# Mutating a minibinder against a cyanobacterial DNA repair methyltransferase

Target, a methylated-DNA--[protein]-cysteine S-methyltransferase from Cyanophyceae: MESTGLRIHWQPPSESAQSEQLIYGIHRTLFGDCLIAKTAIGICQLELFDRLSPTEARQYVQATWPKADIEDQPTATIAIAQQLFCHAAKDPDPLCLHVRSTVFQQQVWQSLLQIPRGATTTYQALAVAIGRPKAARAVGNAVGKNPIAYLIPCHRVVRQSGELGGYRWGRDRKQQLLAWEAECF

Starting minibinder, 64 residues: MKKYYVEISYDGDVTPFIVDEEVVRRLIKLLSDYDFDEDEDGNLTLDLVYNGKDLNIYIRRLKE

Modelled complex:
């Protein structure tokens, strides 16, 4: 069963050697500059920054997809940013994701998708949920390698103590996302 | 003699070890082509993809 509003194509890391055609855009949101990149299959990269120049954006996309032909086309990604952060669409079409992952990463990220907006879980609880109770540290590493911010909700995982833990796009932003979800959903 | 906790995870299968400093030194030398990350407590981590699967190594010095 897919997560509400998402369809995900999972791809092994070794298949990344083939050329891809990617488009991307940068969009100002409540959480900073949002970089969104897509393949023909779907969203493959979503990152959040305080500020992101066009030159930096191109570098981040190319570094993630070294053999891709990439094109700056913000008109193709603006609707995604609006759907996610502006609450503009009332019954939006499902979003398609294109995710490169190991089998273990896929297990972890699929488990993240089960965490409802406004809720949190712990790294240990995720490890138990995927049948690997001894692997909380490896789970934490996989959580941190999430390529698609917000949509794969790694921000909803906290330490057992209640401390936020790390977040690839900044602990302050993690806190802002959690607070926003608690108030708006 | 300094003792270390070493945790190796491959594809999510976790194996812990308690080893002496010489074993840790040899492990780091064997993996010298990779850069271990160090946290503020001095713990070392290595995260990479090997043969299409996650390989994680965590090293922590045990208090005497």

The site combined helical residues of the target, including F104, R137 and N141, with loop residues such as T102, R132, K134 and A135. It offered positive charges alongside uncharged and nonpolar surface.

In the starting design, binder E7 and D13 formed salt bridges with target R137 and R132, respectively, and binder D11 made a backbone hydrogen bond with R132. Binder V14 rested on target K134 and A135, V49 on T102, and Y58 on R137. Binder D47 hydrogen-bonded to target N141, while D54 hydrogen-bonded to target T102 and lay against F104.

Every structure and binding outcome here comes from computation rather than experiment. All mutations were in the binder, and each mutant was built from and compared with the best design so far, called the incumbent.

## D13E/Y58F

Introduced into the starting design, D13E/Y58F produced a gain in predicted binding. On strand 2, the longer E13 kept the salt bridge with target R132. On strand 5, F58 lay against target R137 as tyrosine had, which suggests that the ring mattered more than its hydroxyl.

Binder R60 also came close to R137, a pairing of like charges that would normally be unfavorable. The contacts did not explain the gain or show which mutation supplied it. Both were carried forward.

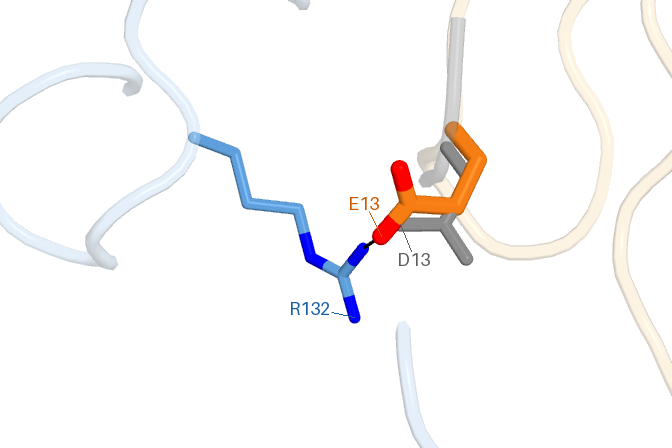
D13E beside target R132, with the old side chain in gray, the new one in orange and target residues in blue. Dashes in these pictures mark polar contacts in a single prediction; the text follows the consensus of the predictions, so the two can differ.

## D11W

Benchmarked against the incumbent, the D11W mutant ranked far lower for predicted binding. The loop residue D11 had made a backbone hydrogen bond with target R132, but with tryptophan there, the binder could not be placed reliably. The bulky indole may have crowded the loop against the target. D11 stayed.

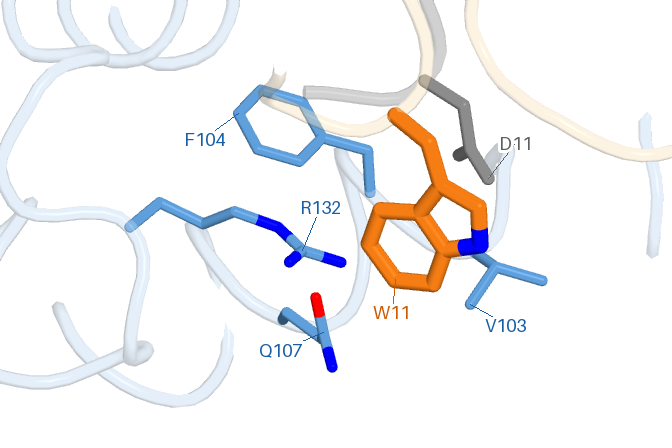
D11W with target V103, F104, Q107 and R132.

## K53G/F58I

Per the model, K53G/F58I lowered affinity for the target. Both positions lay on strand 5, where K53 had only grazed target T102 and F58 had rested on target R137. The mutant had no dependable docking arrangement.

Isoleucine lacks the flat face that an aromatic ring offers arginine, and glycine tends to destabilize a strand. Either could have contributed, and neither was kept.

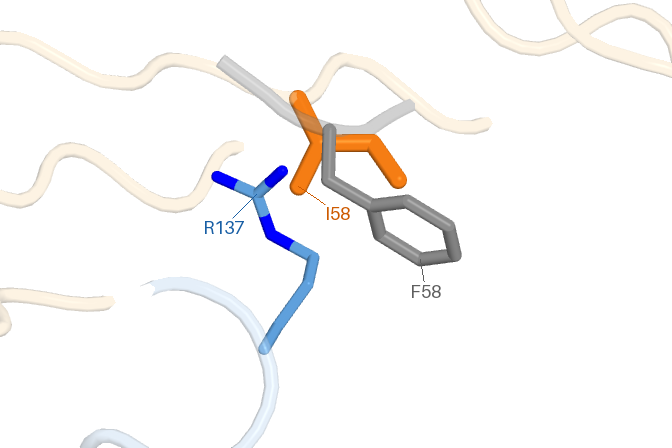
F58I beside target R137.

## E7P/F58T

The sequence containing E7P/F58T was predicted to bind much more loosely. Binder E7, on strand 1, had formed a salt bridge with target R137, the same residue that F58 covered. The mutant gave up both the charge and the ring, and its position on the target became uncertain. Proline also lacks the backbone NH used in strand pairing, so the fold itself may have suffered. The incumbent was unchanged.

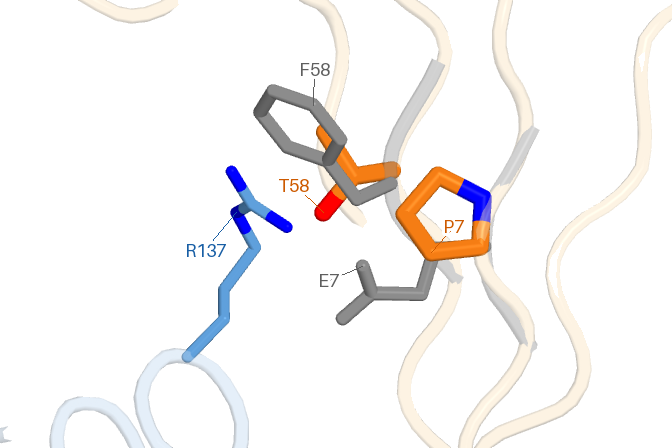
E7P/F58T near target R137, with the mutant laid onto the earlier design's pose.

## V49I/G52E

Added to the incumbent, V49I/G52E brought a gain in predicted binding. On strand 4, V49 had packed against target T102, and the slightly larger I49 reached target P13 as well. In the following loop, G52 had merely brushed T102, whereas E52 lay against target S14 and hydrogen-bonded to it.

Both mutations thus extended the interface toward a loop near the target's N-terminus, one through nonpolar contact and the other through a polar group. They were carried forward together, with their separate contributions unresolved.

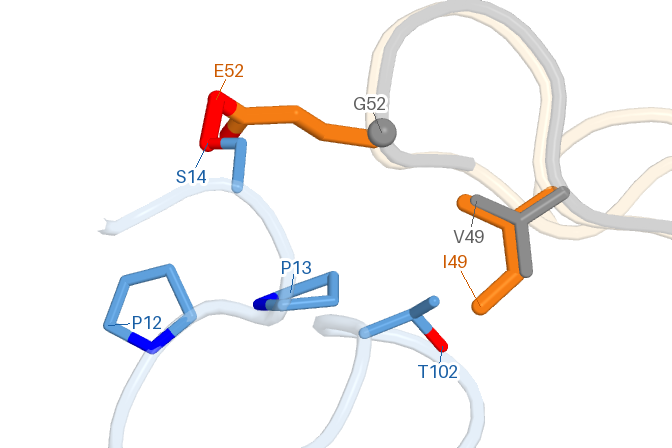
V49I/G52E with target P12, P13, S14 and T102.

## D11G

Set against the incumbent, the D11G mutant ranked higher for predicted binding. The backbone hydrogen bond with target R132 disappeared, and G11 made only faint contact with target F104 and R132, so no new interaction accounted for the gain.

Taken with D11W, the result suggested that this loop position had little room or benefited from the backbone angles available to glycine. G11 joined the incumbent.

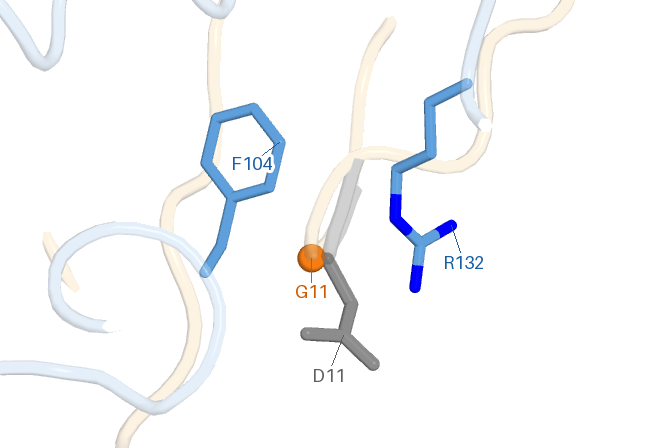
D11G beside target F104 and R132.

## E52V

According to the model, E52V sharply lowered affinity. Binder E52 had lain against target P13 and S14 and hydrogen-bonded to the serine. V52 only skimmed target S14 and T102, and binder D54 lost a contact with target Q105.

Valine is shorter and has no side-chain hydrogen-bond acceptor, which plausibly left this edge of the interface unanchored. Because the mutation came alone, it showed that position 52 mattered to the prediction. E52 stayed.

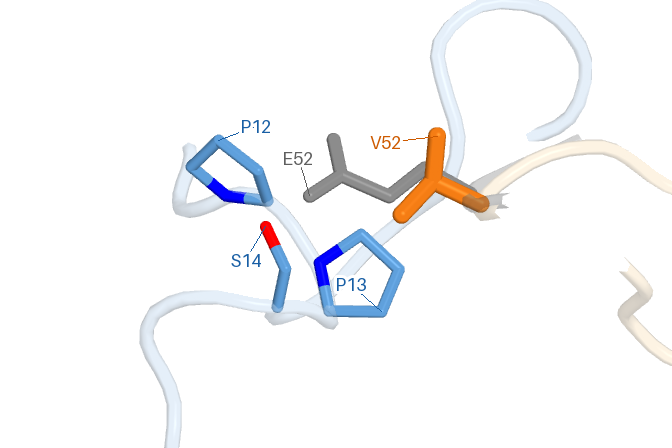
E52V with target P12, P13 and S14.

## V14M/D47E

The sequence carrying V14M/D47E was expected to bind far more loosely. On strand 2, M14 covered target K134 and A135 just as valine had. On strand 4, D47 by now formed a salt bridge with target K145, and E47 preserved it while adding packing and a hydrogen bond with target N141. Binder N56 also gained a hydrogen bond to N141, while D54 lost its contact with target Q105.

These contacts did not explain so large a loss. The longer, more flexible side chains may have been costly to hold in place. Both mutations were dropped.

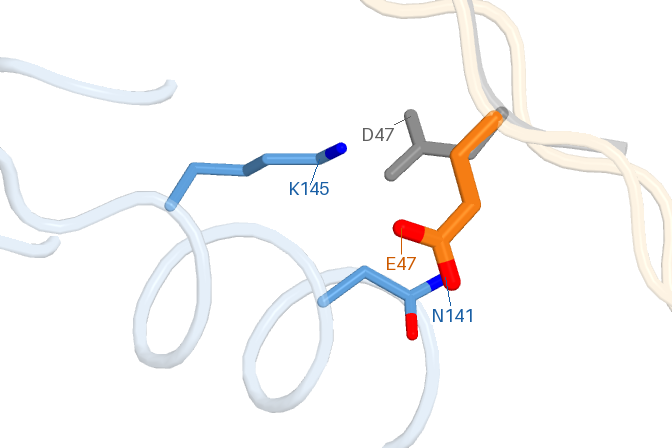
D47E beside target N141 and K145.

## V14L

Introduced into the incumbent, V14L produced a large loss in predicted binding. Binder V14 had contacted both K134 and A135 of the target, but L14 retained only A135.

Valine is compact and branches at its beta carbon, a shape well suited to strands. Leucine and the earlier methionine are longer and lack that branch, so the position seemed to need a particular shape as well as hydrophobicity. V14 was retained.

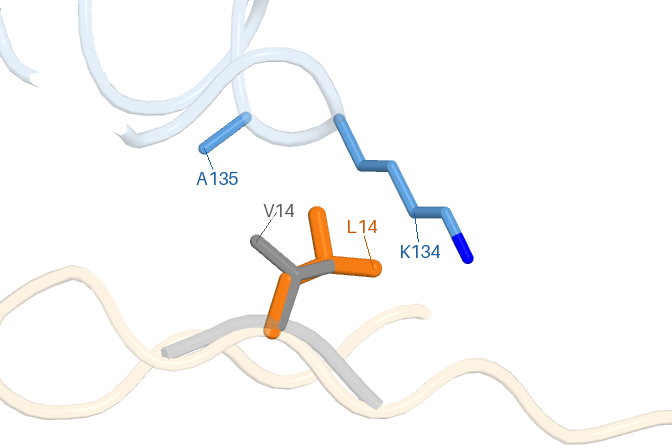
V14L beside target K134 and A135.

## S9R/G11N

Compared with the incumbent, the S9R/G11N mutant ranked far lower for predicted binding. S9, on strand 1, had lightly touched target A138, and G11 had been at the fringe of target F104 and R132. The mutant yielded no trustworthy complex.

Arginine brought bulk and positive charge toward an already basic surface, while asparagine restored a side chain where glycine had been favored. Either might have been responsible, and neither was adopted.

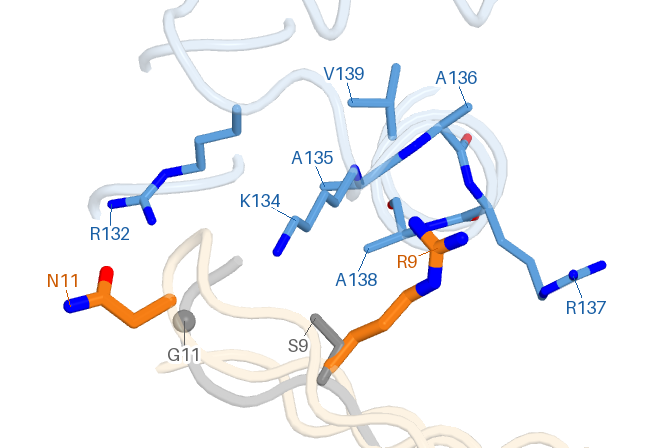
S9R/G11N laid onto the earlier design's pose, with target R132 and K134 through V139.

## G12S/E52D

In the model, G12S/E52D greatly reduced affinity. The loop residue G12 had sat loosely beside target F104, R132 and A135. S12 packed against F104 and R132 and hydrogen-bonded to the arginine. D52 kept the contact with target P13 and the hydrogen bond to S14, adding one to the S14 backbone, although it no longer packed against that residue.

The added hydrogen bonds made the loss hard to explain from contacts. Serine may have strained the loop, or the shorter aspartate may have shifted the binder. G12 and E52 remained.

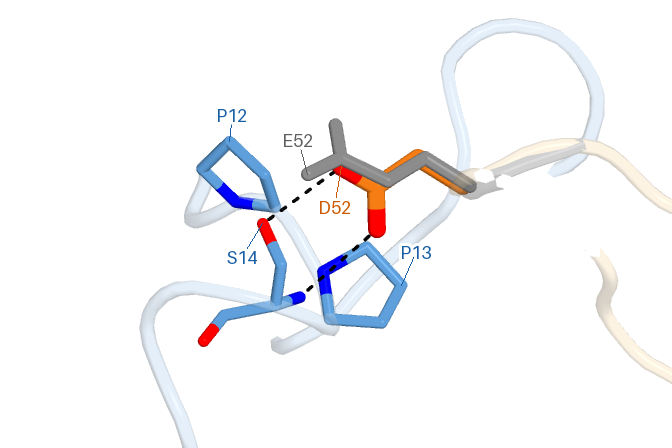
E52D with target P12, P13 and S14.

## N43W

The sequence containing N43W was predicted to bind more tightly. N43, on strand 4, had made no consistent contact, whereas W43 lay against target R137. A broad indole suits arginine because it can cover the aliphatic stem and interact favorably with the positive charge.

The effects spread further. Binder E40 and D41 gained salt bridges with target R171 and R159, respectively, F58 reached target A138, and binder R60 no longer sat close to R137. Binder D54 lost its packing on target Q105, as did N56 on N141. Tryptophan may have settled the binder into a slightly different position, and it was carried forward.

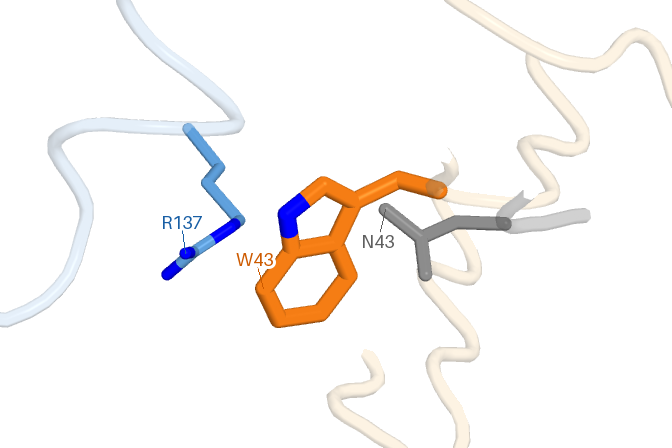
N43W beside target R137.

## W43Q/N56T

Benchmarked against the incumbent, the W43Q/N56T mutant ranked far lower for predicted binding. Q43 made no lasting contact in place of the tryptophan on target R137. The salt bridges from binder E40 and D41 vanished too, along with the contact between F58 and target A138. On strand 5, N56 had grazed target A138 and N141, and T56 grazed only N141.

This largely reversed the contacts gained with N43W, pointing to the missing indole, although a contribution from N56T could not be excluded. The incumbent stood.

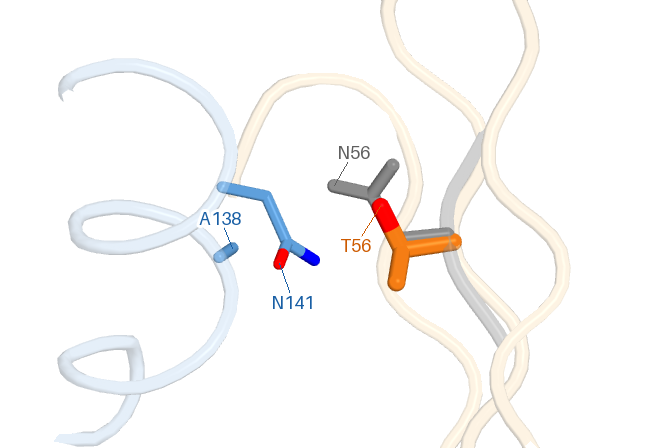
N56T beside target A138 and N141.

## D20S

Per the model, D20S left affinity about the same. Neither aspartate nor serine at this strand 2 position made steady contact with the target, so the lost charge presumably had little bearing on the interface. D20 was kept.

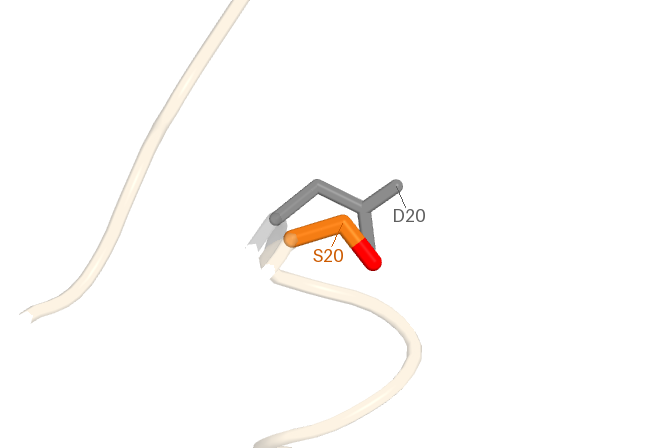
D20S, with no target residue close enough to be drawn.

## E7M/D54F

The sequence containing E7M/D54F was expected to bind much more loosely. By this stage, binder E7 only brushed target K134 and R137. D54, on strand 5, still hydrogen-bonded to target T102 and packed against T102 and F104. The mutant could not be docked with confidence.

Phenylalanine could not supply that side-chain hydrogen bond and may have been too large. The pair also removed two negative charges facing a basic site, so the cause could not be narrowed to one position. Neither mutation was kept.

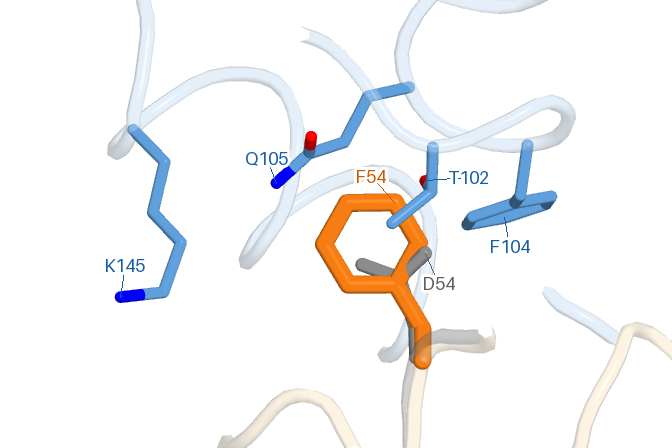
D54F laid onto the earlier design's pose, with target T102, F104, Q105 and K145.

## The resulting design

The best design overall carried D11G/D13E/N43W/V49I/G52E/Y58F. It ranked far above the starting design for predicted binding, and its interface was modelled with confidence.

Final sequence: MKKYYVEISYGGEVTPFIVDEEVVRRLIKLLSDYDFDEDEDGWLTLDLIYNEKDLNIFIRRLKE

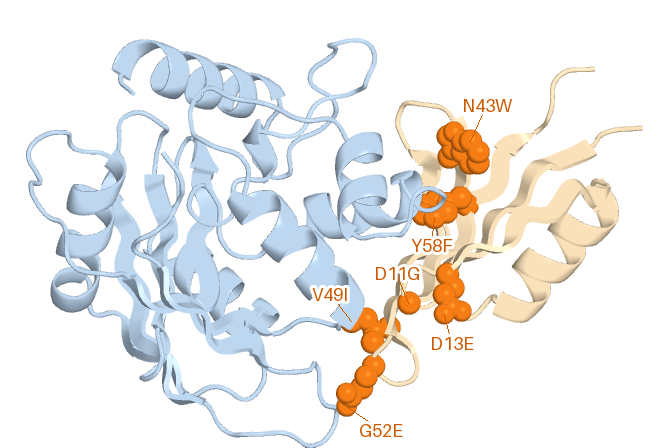
The whole final complex, with the target in pale blue, the binder in pale orange and side chains that differ from the start as orange spheres.

## What this target wants from a binder

The predictions favored aromatic side chains around target R137: binder W43, supported by a single mutation, and F58, which also covered target A138 and N141. They favored acidic partners for the surrounding positive charges, with binder E40 reaching target R159 and R171, D41 reaching R159, and D47 reaching K145. Of those acids, only D47 was varied, and never alone.

Elsewhere, the favored designs had a compact valine at binder position 14 against target K134 and A135, isoleucine at 49 against T102, and aspartate at 54 against T102 and F104. Glycine was preferred at binder position 11. Glutamate at 52 was clearly preferred to valine, although its contact with target S14 was not among the main ones in the final model.

The predictions argued against bulk at position 11 and a longer side chain at 14. More tentatively, because these mutations came in pairs, they disfavored removing the rings at 43 or 58, replacing G12 or D54, putting proline or glycine into strands, and adding positive charge near the site. Extra hydrogen bonds alone were a poor guide to predicted binding.